# Mutating a nanobody against the Fic protein

The target is the cell filamentation protein Fic from the Terrabacteria group.

Target sequence: MYEVITKLKKELDDRRPLNQNVVKNLRETIRVLWTYHSNAIEGNTLSLVETKIVLEEGITIGGTTLREHFEIINHAEAIDYIEDIVNRDIELSESVLKDIHRLILRNIDVSNAGKYRNIDVYIQGSQHIPPQPFLVEPQMQDLFLWYSQNKGSIHPVELAAKFHFKFVYIHPFIDGNGRTARLLMNLILMKGGYPPAILKSDSEQRVKYYKALEKASVDNNIEDFVQFVVDNVEDSLRMYLRVARPK

Starting nanobody, numbered sequentially along the chain: EVQLVESGGGVVQPGRSLRLSCAASGFTFSYYTMHWVRQAPGKGLEWIGNIYTVGITHYNPSLKSLVTISRDDSTNTLYLQMNSLRAEDTAIYYCARRGLGSSSSDILGALDSWGKGTLVTVSS

Folding the sequences together gives this model.
Amino acid sequence: MYEVITKLKKELDDRRPLNQNVVKNLRETIRVLWTYHSNAIEGNTLSLVETKIVLEEGITIGGTTLREHFEIINHAEAIDYIEDIVNRDIELSESVLKDIHRLILRNIDVSNAGKYRNIDVYIQGSQHIPPQPFLVEPQMQDLFLWYSQNKGSIHPVELAAKFHFKFVYIHPFIDGNGRTARLLMNLILMKGGYPPAILKSDSEQRVKYYKALEKASVDNNIEDFVQFVVDNVEDSLRMYLRVARPK
Amino acid sequence: EVQLVESGGGVVQPGRSLRLSCAASGFTFSYYTMHWVRQAPGKGLEWIGNIYTVGITHYNPSLKSLVTISRDDSTNTLYLQMNSLRAEDTAIYYCARRGLGSSSSDILGALDSWGKGTLVTVSS
Repeated sequence: MYEVITKLKKELDDRRPLNQNVVKNLRETIRVLWTYHSNAIEGNTLSLVETKIVLEEGITIGGTTLREHFEIINHAEAIDYIEDIVNRDIELSESVLKDIHRLILRNIDVSNAGKYRNIDVYIQGSQHIPPQPFLVEPQMQDLFLWYSQNKGSIHPVELAAKFHFKFVYIHPFIDGNGRTARLLMNLILMKGGYPPAILKSDSEQRVKYYKALEKASVDNNIEDFVQFVVDNVEDSLRMYLRVARPK
Repeated sequence: EVQLVESGGGVVQPGRSLRLSCAASGFTFSYYTMHWVRQAPGKGLEWIGNIYTVGITHYNPSLKSLVTISRDDSTNTLYLQMNSLRAEDTAIYYCARRGLGSSSSDILGALDSWGKGTLVTVSS
């Protein structure tokens, strides 16, 4: 399952240090794609081009809501925060997770930003019912215990995929769980030396994503979701290798 | 036009505190992560820290106990509070903005707009 991506990651590592001018352009392209797709999965209507313009110019786009503009701006700042965490070797913690959520919901829902829900919630289109509110805190503590016990012993891509699933299974916030989960997954990938994975928002990929998560929740079988994440990590690795010339 | 104007510098005695301000204009201040950077005489640029739009701060570990960064989005103003100032804190202090679309492996390389700086001299 991880043989191909482990080999590709080694090939990329052998080519380091990468050409900074070429890698900068790719990193900025990935930043726009990641921001666009993650927000589009959640219903944001800005196009890829509009997302790029908002990030490059810092302006609003006519015909879209102010909430949608903040979703774009906030996601980009959350990426900056994640890069800072990775570059400074700060450990992923419950406080880092809440910080990411505060950034995601800035100017969208201030009262709930960074705060676990105190009400029951339902996930649209899912048979899974998230835990009752009084279970959220202890289950999040258990998630971070699981993370600390398994980082360094299981493959980083497996760790990231399982963290994403366990996080959305708990569904600890009223809103912003999907975007937060994808940011956390990529934080773990990047800490493991992998490029961020971009989960695509087109209908075929969205269906595959949601079906894999549903199967993990309902049938207790995460294999399809792990493979889905592996496939997207492979795509990102191949993007880097295309621009990183062999030494 | 993006403008960042630092103020509050001057001569200060060792052990004292000083608060620097940065007035921002020409952009929507509340959208941007803001940074403080300094340059001591004859030395390179030293990153002090940043503040995200929700008030989360990160600091250079060597300066963490000495500085506090804050912002007021209602007045478009960034602040640097410095305590227990020492002679080695003598430097030009710069306010800088992180670009929304910028990515760099070096923190300083992602800063797309800089102020002209304000001089702080710590001397008896």

All structures and binding effects here are computed predictions, not measurements.

## 1. Y31F + G101Y + S103N + S104F

Nanobody Y31, in CDR1, rests against Fic F70 and I73. In CDR3, G101 shares a backbone hydrogen bond with Fic L55, while S103 and S104 graze the target around R27. Together, the mutations are expected to hurt greatly, so the starting design remains the parent. The variant has no reliable modelled pose, and no single mutation can be blamed.

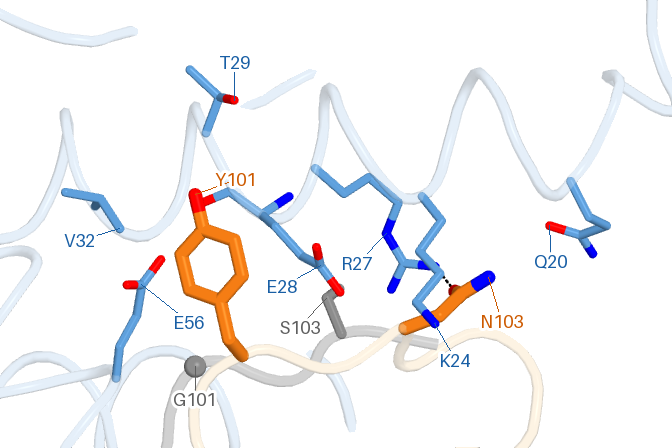
G101Y and S103N near Fic R27, E28 and E56, with old side chains gray, new ones orange and target residues blue. Dashes in these pictures mark polar contacts in a single prediction; the text follows the consensus of the predictions, so the two can differ.

## 2. G101K

Lysine replaces the glycine whose backbone bonds to Fic L55. This is expected to hurt, and the parent stays. K101 keeps that bond and adds contact with Fic E56, so the contacts alone do not explain the loss.

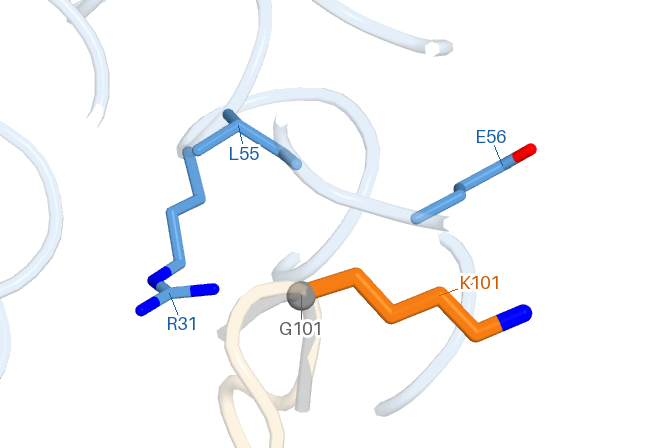
G101K beside Fic R31, L55 and E56.

## 3. T53R + I56W + G101L + S103H

In CDR2, T53 hydrogen-bonds to Fic E77 and R106, and I56 touches Fic D99. They change along with G101 and the lightly engaged S103. The set is expected to hurt severely and is dropped. No dependable pose emerges; crowding in CDR2 is one possibility, but the effects cannot be separated.

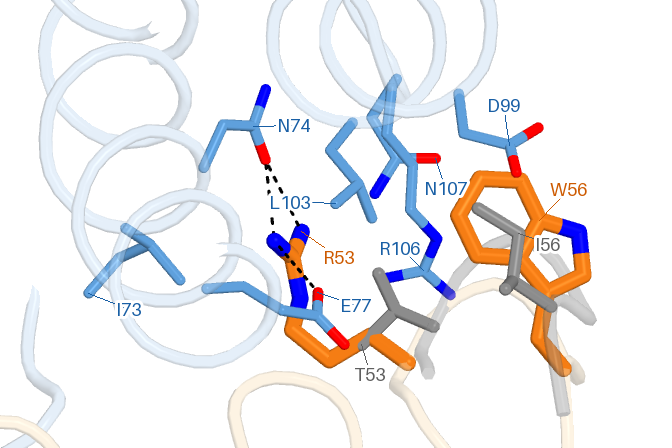
T53R and I56W with Fic E77, D99, L103 and R106.

## 4. R98W

R98, in CDR3, forms salt bridges with Fic D80 and E83, although it lies near the positive Fic R31. Tryptophan is expected to hurt badly and is not kept. The complex can no longer be modelled with confidence, plausibly because a bulky neutral ring cannot pair with the acidic residues.

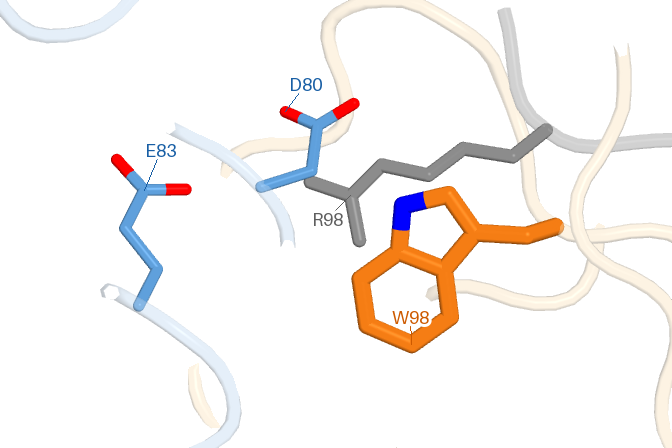
R98W next to Fic D80 and E83.

## 5. V54N

V54, in CDR2, nestles against Fic R102, L103 and R106. The parent again stays, as asparagine is expected to hurt greatly. The variant's placement is uncertain. A polar amide probably suits the leucine and the arginines' hydrocarbon stems less well than valine does.

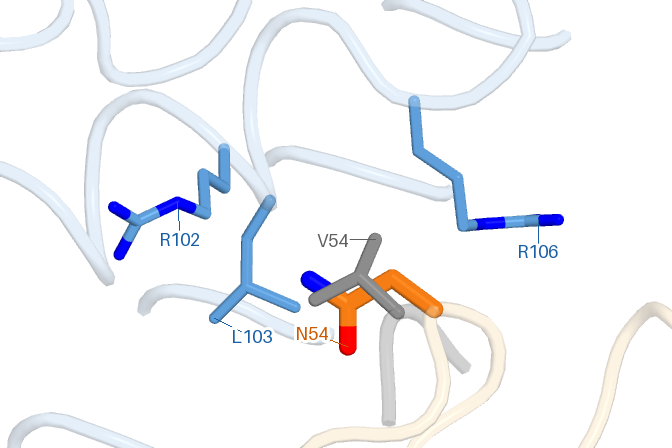
V54N among Fic R102, L103 and R106.

## 6. G101F

Phenylalanine replaces G101, which holds Fic L55 through its backbone. The mutation is expected to help, and this variant becomes the parent.

F101 lies against Fic E28, V32, K52, L55 and E56, and nanobody S103 settles onto Fic R27 and E28. The backbone bond to L55 is lost, as is the salt bridge from R98 to Fic E83. The ring likely compensates by covering surface that glycine leaves open and flexible, charged lysine fits poorly. Tyrosine and leucine appeared here only alongside other mutations, so their own effects are unknown.

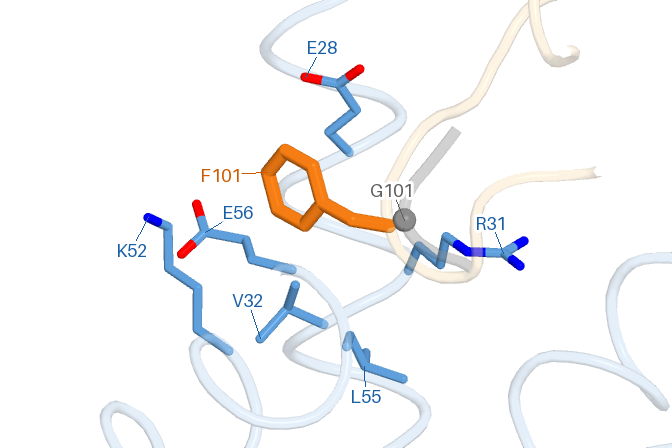
G101F with Fic E28, R31, V32, K52, L55 and E56.

## 7. T33R + T53F + I56M + Y59E

Nanobody T33 and T53 both hydrogen-bond to Fic E77, I56 touches Fic D99, and the Y59 backbone bonds to Fic R88. Changing them together is expected to hurt sharply, and the set is discarded. No trustworthy pose results. Losing the hydroxyls around E77 may contribute, though this variant cannot isolate that effect.

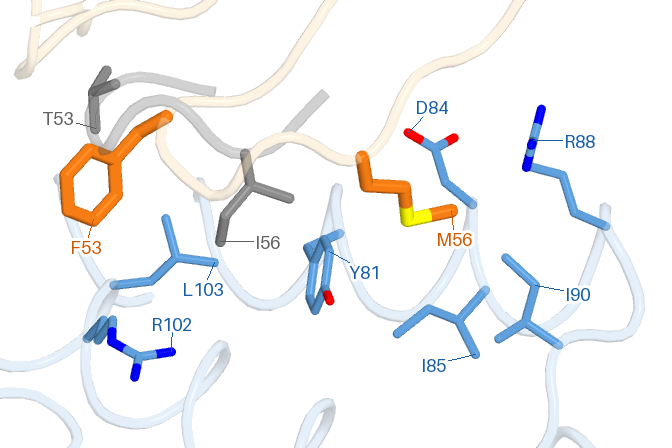
T53F and I56M with Fic Y81, D84, R102 and L103.

## 8. Y32I

Y32, in CDR1, only brushes Fic E57, G58 and E77. Isoleucine is expected to hurt greatly, leaving the parent unchanged. I32 makes no lasting target contact, and nanobody S103 no longer rests against Fic E28. These small changes hardly explain so large an effect; the tyrosine may support the shape of the binding loops.

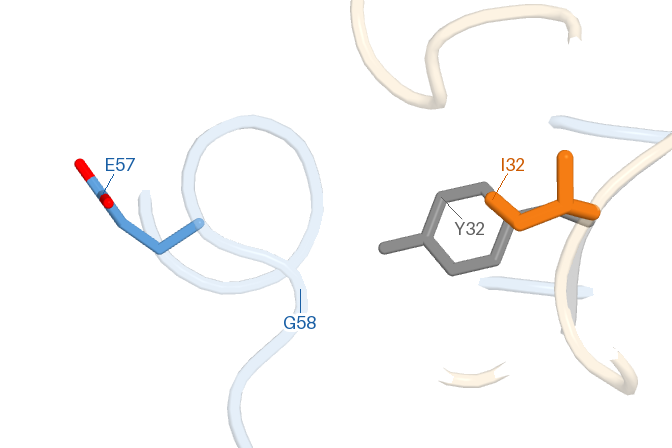
Y32I near Fic E57 and G58.

## 9. R98G

In the current parent, R98 still pairs with Fic D80 and sits near Fic R31. Removing its side chain is expected to hurt severely, so arginine stays. As with tryptophan, no reliable pose is found. Both results suggest that arginine's salt bridge and fit outweigh the nearby repulsion.

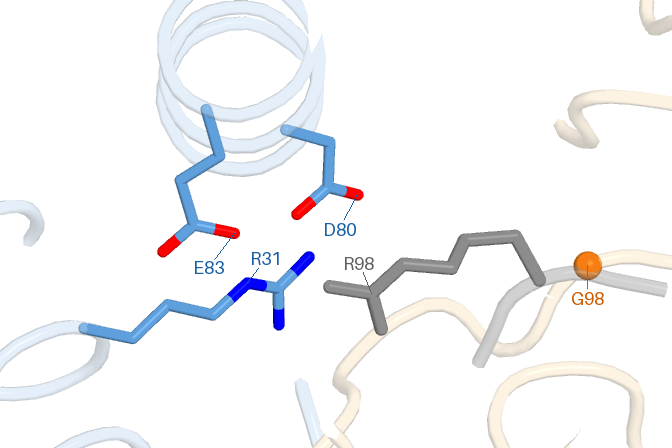
R98G with Fic R31, D80 and E83.

## 10. Y31E

Glutamate replaces the CDR1 tyrosine lying on Fic F70 and I73. It is expected to hurt badly and is set aside. E31 merely skims that patch, while nanobody Y52 loses its packing against Fic D80 and H58 loses its hold on Fic D84. A charged side chain probably matches the hydrophobic patch poorly, with effects that spread into CDR2.

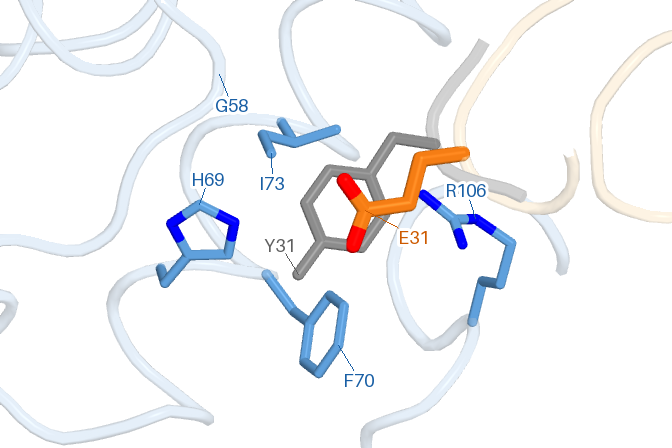
Y31E beside Fic H69, F70, I73 and R106.

## 11. Y32L + Y59V + S102R + S103R

Nanobody Y32 and S102 touch the target lightly, the Y59 backbone bonds to Fic R88, and S103 contacts Fic R27 and E28. This combination is expected to hurt greatly and is not carried forward. Its pose is unresolved. The new arginines could be repelled by Fic K24, R27 and R31, but losing Y32 is another candidate.

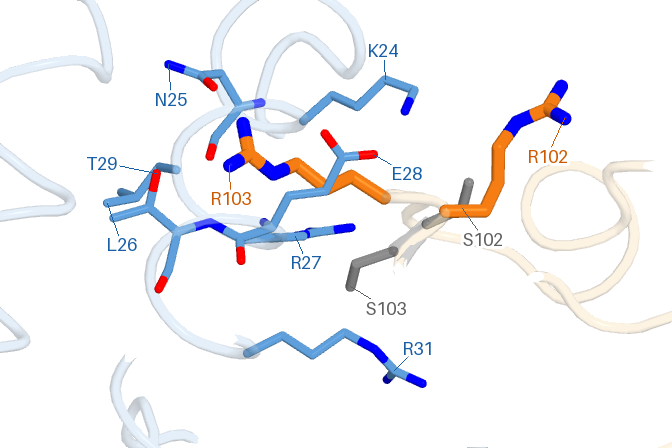
S102R and S103R, overlaid on the parent's pose, near Fic K24, R27, E28 and R31.

## 12. H58F

H58, in CDR2, lies against Fic Y81, D84 and R88 and hydrogen-bonds to D84. Phenylalanine is expected to help, and it joins G101F in the parent.

F58 gives up the hydrogen bond but keeps those neighbors and also reaches Fic I85 and I90. Nanobody N50 now bonds to Fic D84, and Y52 to the backbone of Fic D80 and Y81. The nonpolar ring likely suits the isoleucines, while D84 finds another polar partner.

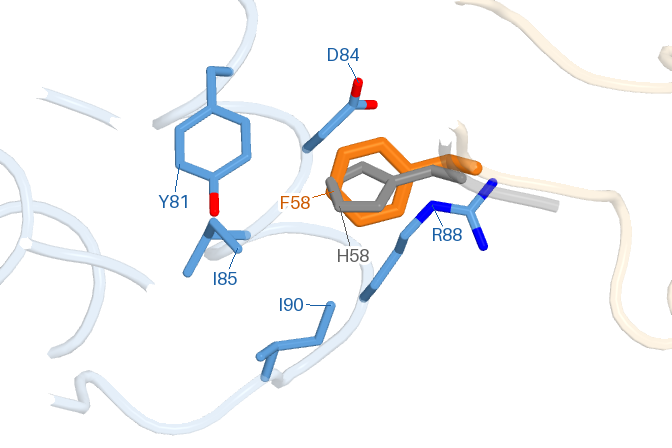
H58F among Fic Y81, D84, I85, R88 and I90.

## 13. T33V

T33, in CDR1, hydrogen-bonds to Fic E77; valine has a similar shape with a methyl in place of the hydroxyl. The swap is expected to hurt, so threonine remains. V33 touches E77 without bonding to it, and nanobody S103 loses its backbone bond to Fic E28. Gains elsewhere, including a restored bridge from R98 to Fic E83, apparently fail to offset these losses.

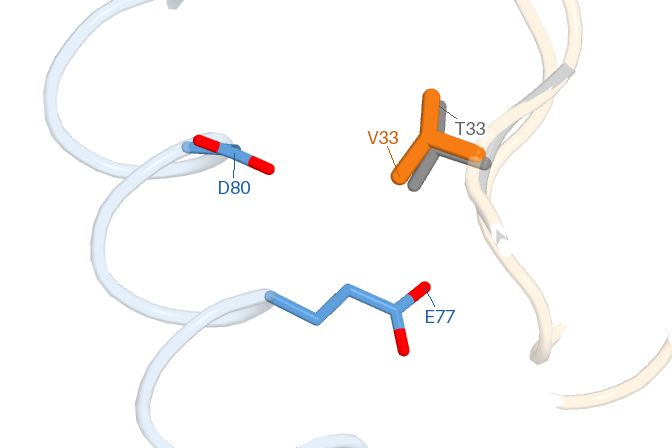
T33V next to Fic E77 and D80.

## 14. T53W

Nanobody T53 fits against Fic E77 and R106, hydrogen-bonding to both. Tryptophan is expected to hurt severely, and the parent stands. No convincing pose is obtained, probably because the large ring crowds the site and cannot reproduce the hydroxyl's bonds.

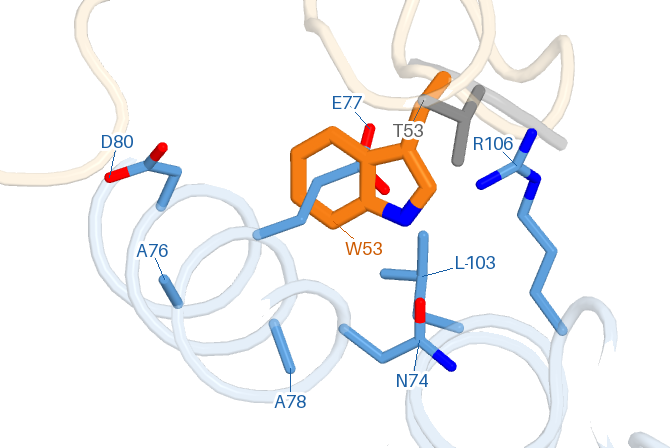
T53W, overlaid on the parent's pose, near Fic E77, L103 and R106.

## 15. S102A + S105A + G109L + A110V

Within CDR3, S102 grazes Fic K24, E28 and R31, and S105 hydrogen-bonds to Fic Q20. G109 just reaches Fic K24, and A110 has no persistent target contact. Together the mutations are expected to help, and all are kept.

A102 remains peripheral, A105 bonds to Fic Q20 through its backbone, and neither L109 nor V110 steadily touches the target. Nanobody F101 gains a backbone bond to Fic R31. The benefit may come from loop shape, but no single mutation can be credited.

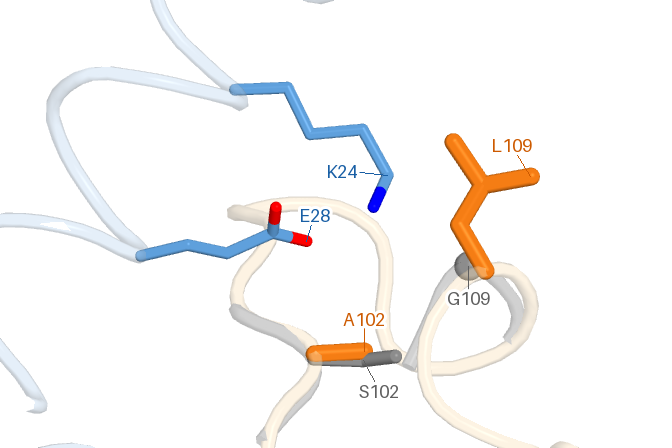
S102A and G109L with Fic K24 and E28.

## The final design

The best design carries H58F + G101F + S102A + S105A + G109L + A110V. It is predicted to bind far better than the starting nanobody, with a confidently modelled interface.

Final sequence: EVQLVESGGGVVQPGRSLRLSCAASGFTFSYYTMHWVRQAPGKGLEWIGNIYTVGITFYNPSLKSLVTISRDDSTNTLYLQMNSLRAEDTAIYYCARRGLFASSADILLVLDSWGKGTLVTVSS

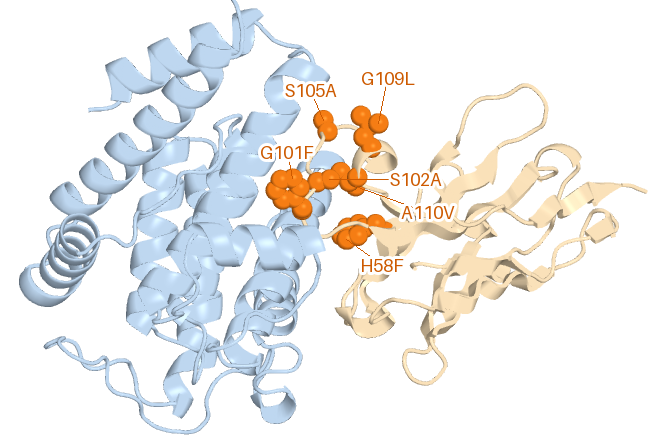
The final complex, with Fic pale blue, the nanobody pale orange and side chains that differ from the start as orange spheres.

## What Fic wants from a binder

The predictions favor phenylalanine at nanobody position 58, against Fic Y81, I85 and I90, and at 101, against Fic V32 and L55. They also favor keeping aromatic Y31 on Fic F70 and I73, and nonpolar V54 beside Fic L103.

The acidic residues of the site are predicted to prefer specific partners: small hydroxyl-bearing threonines at nanobody positions 33 and 53 for Fic E77, and arginine at 98 for Fic D80. Nanobody Y32 and the combined nonpolar CDR3 mutations are favored despite little direct contact.

The predictions argue against glutamate at nanobody position 31, lysine at 101, a polar amide at 54 and a bulky ring at 53, and against giving up the hydroxyl at 33 or the arginine at 98.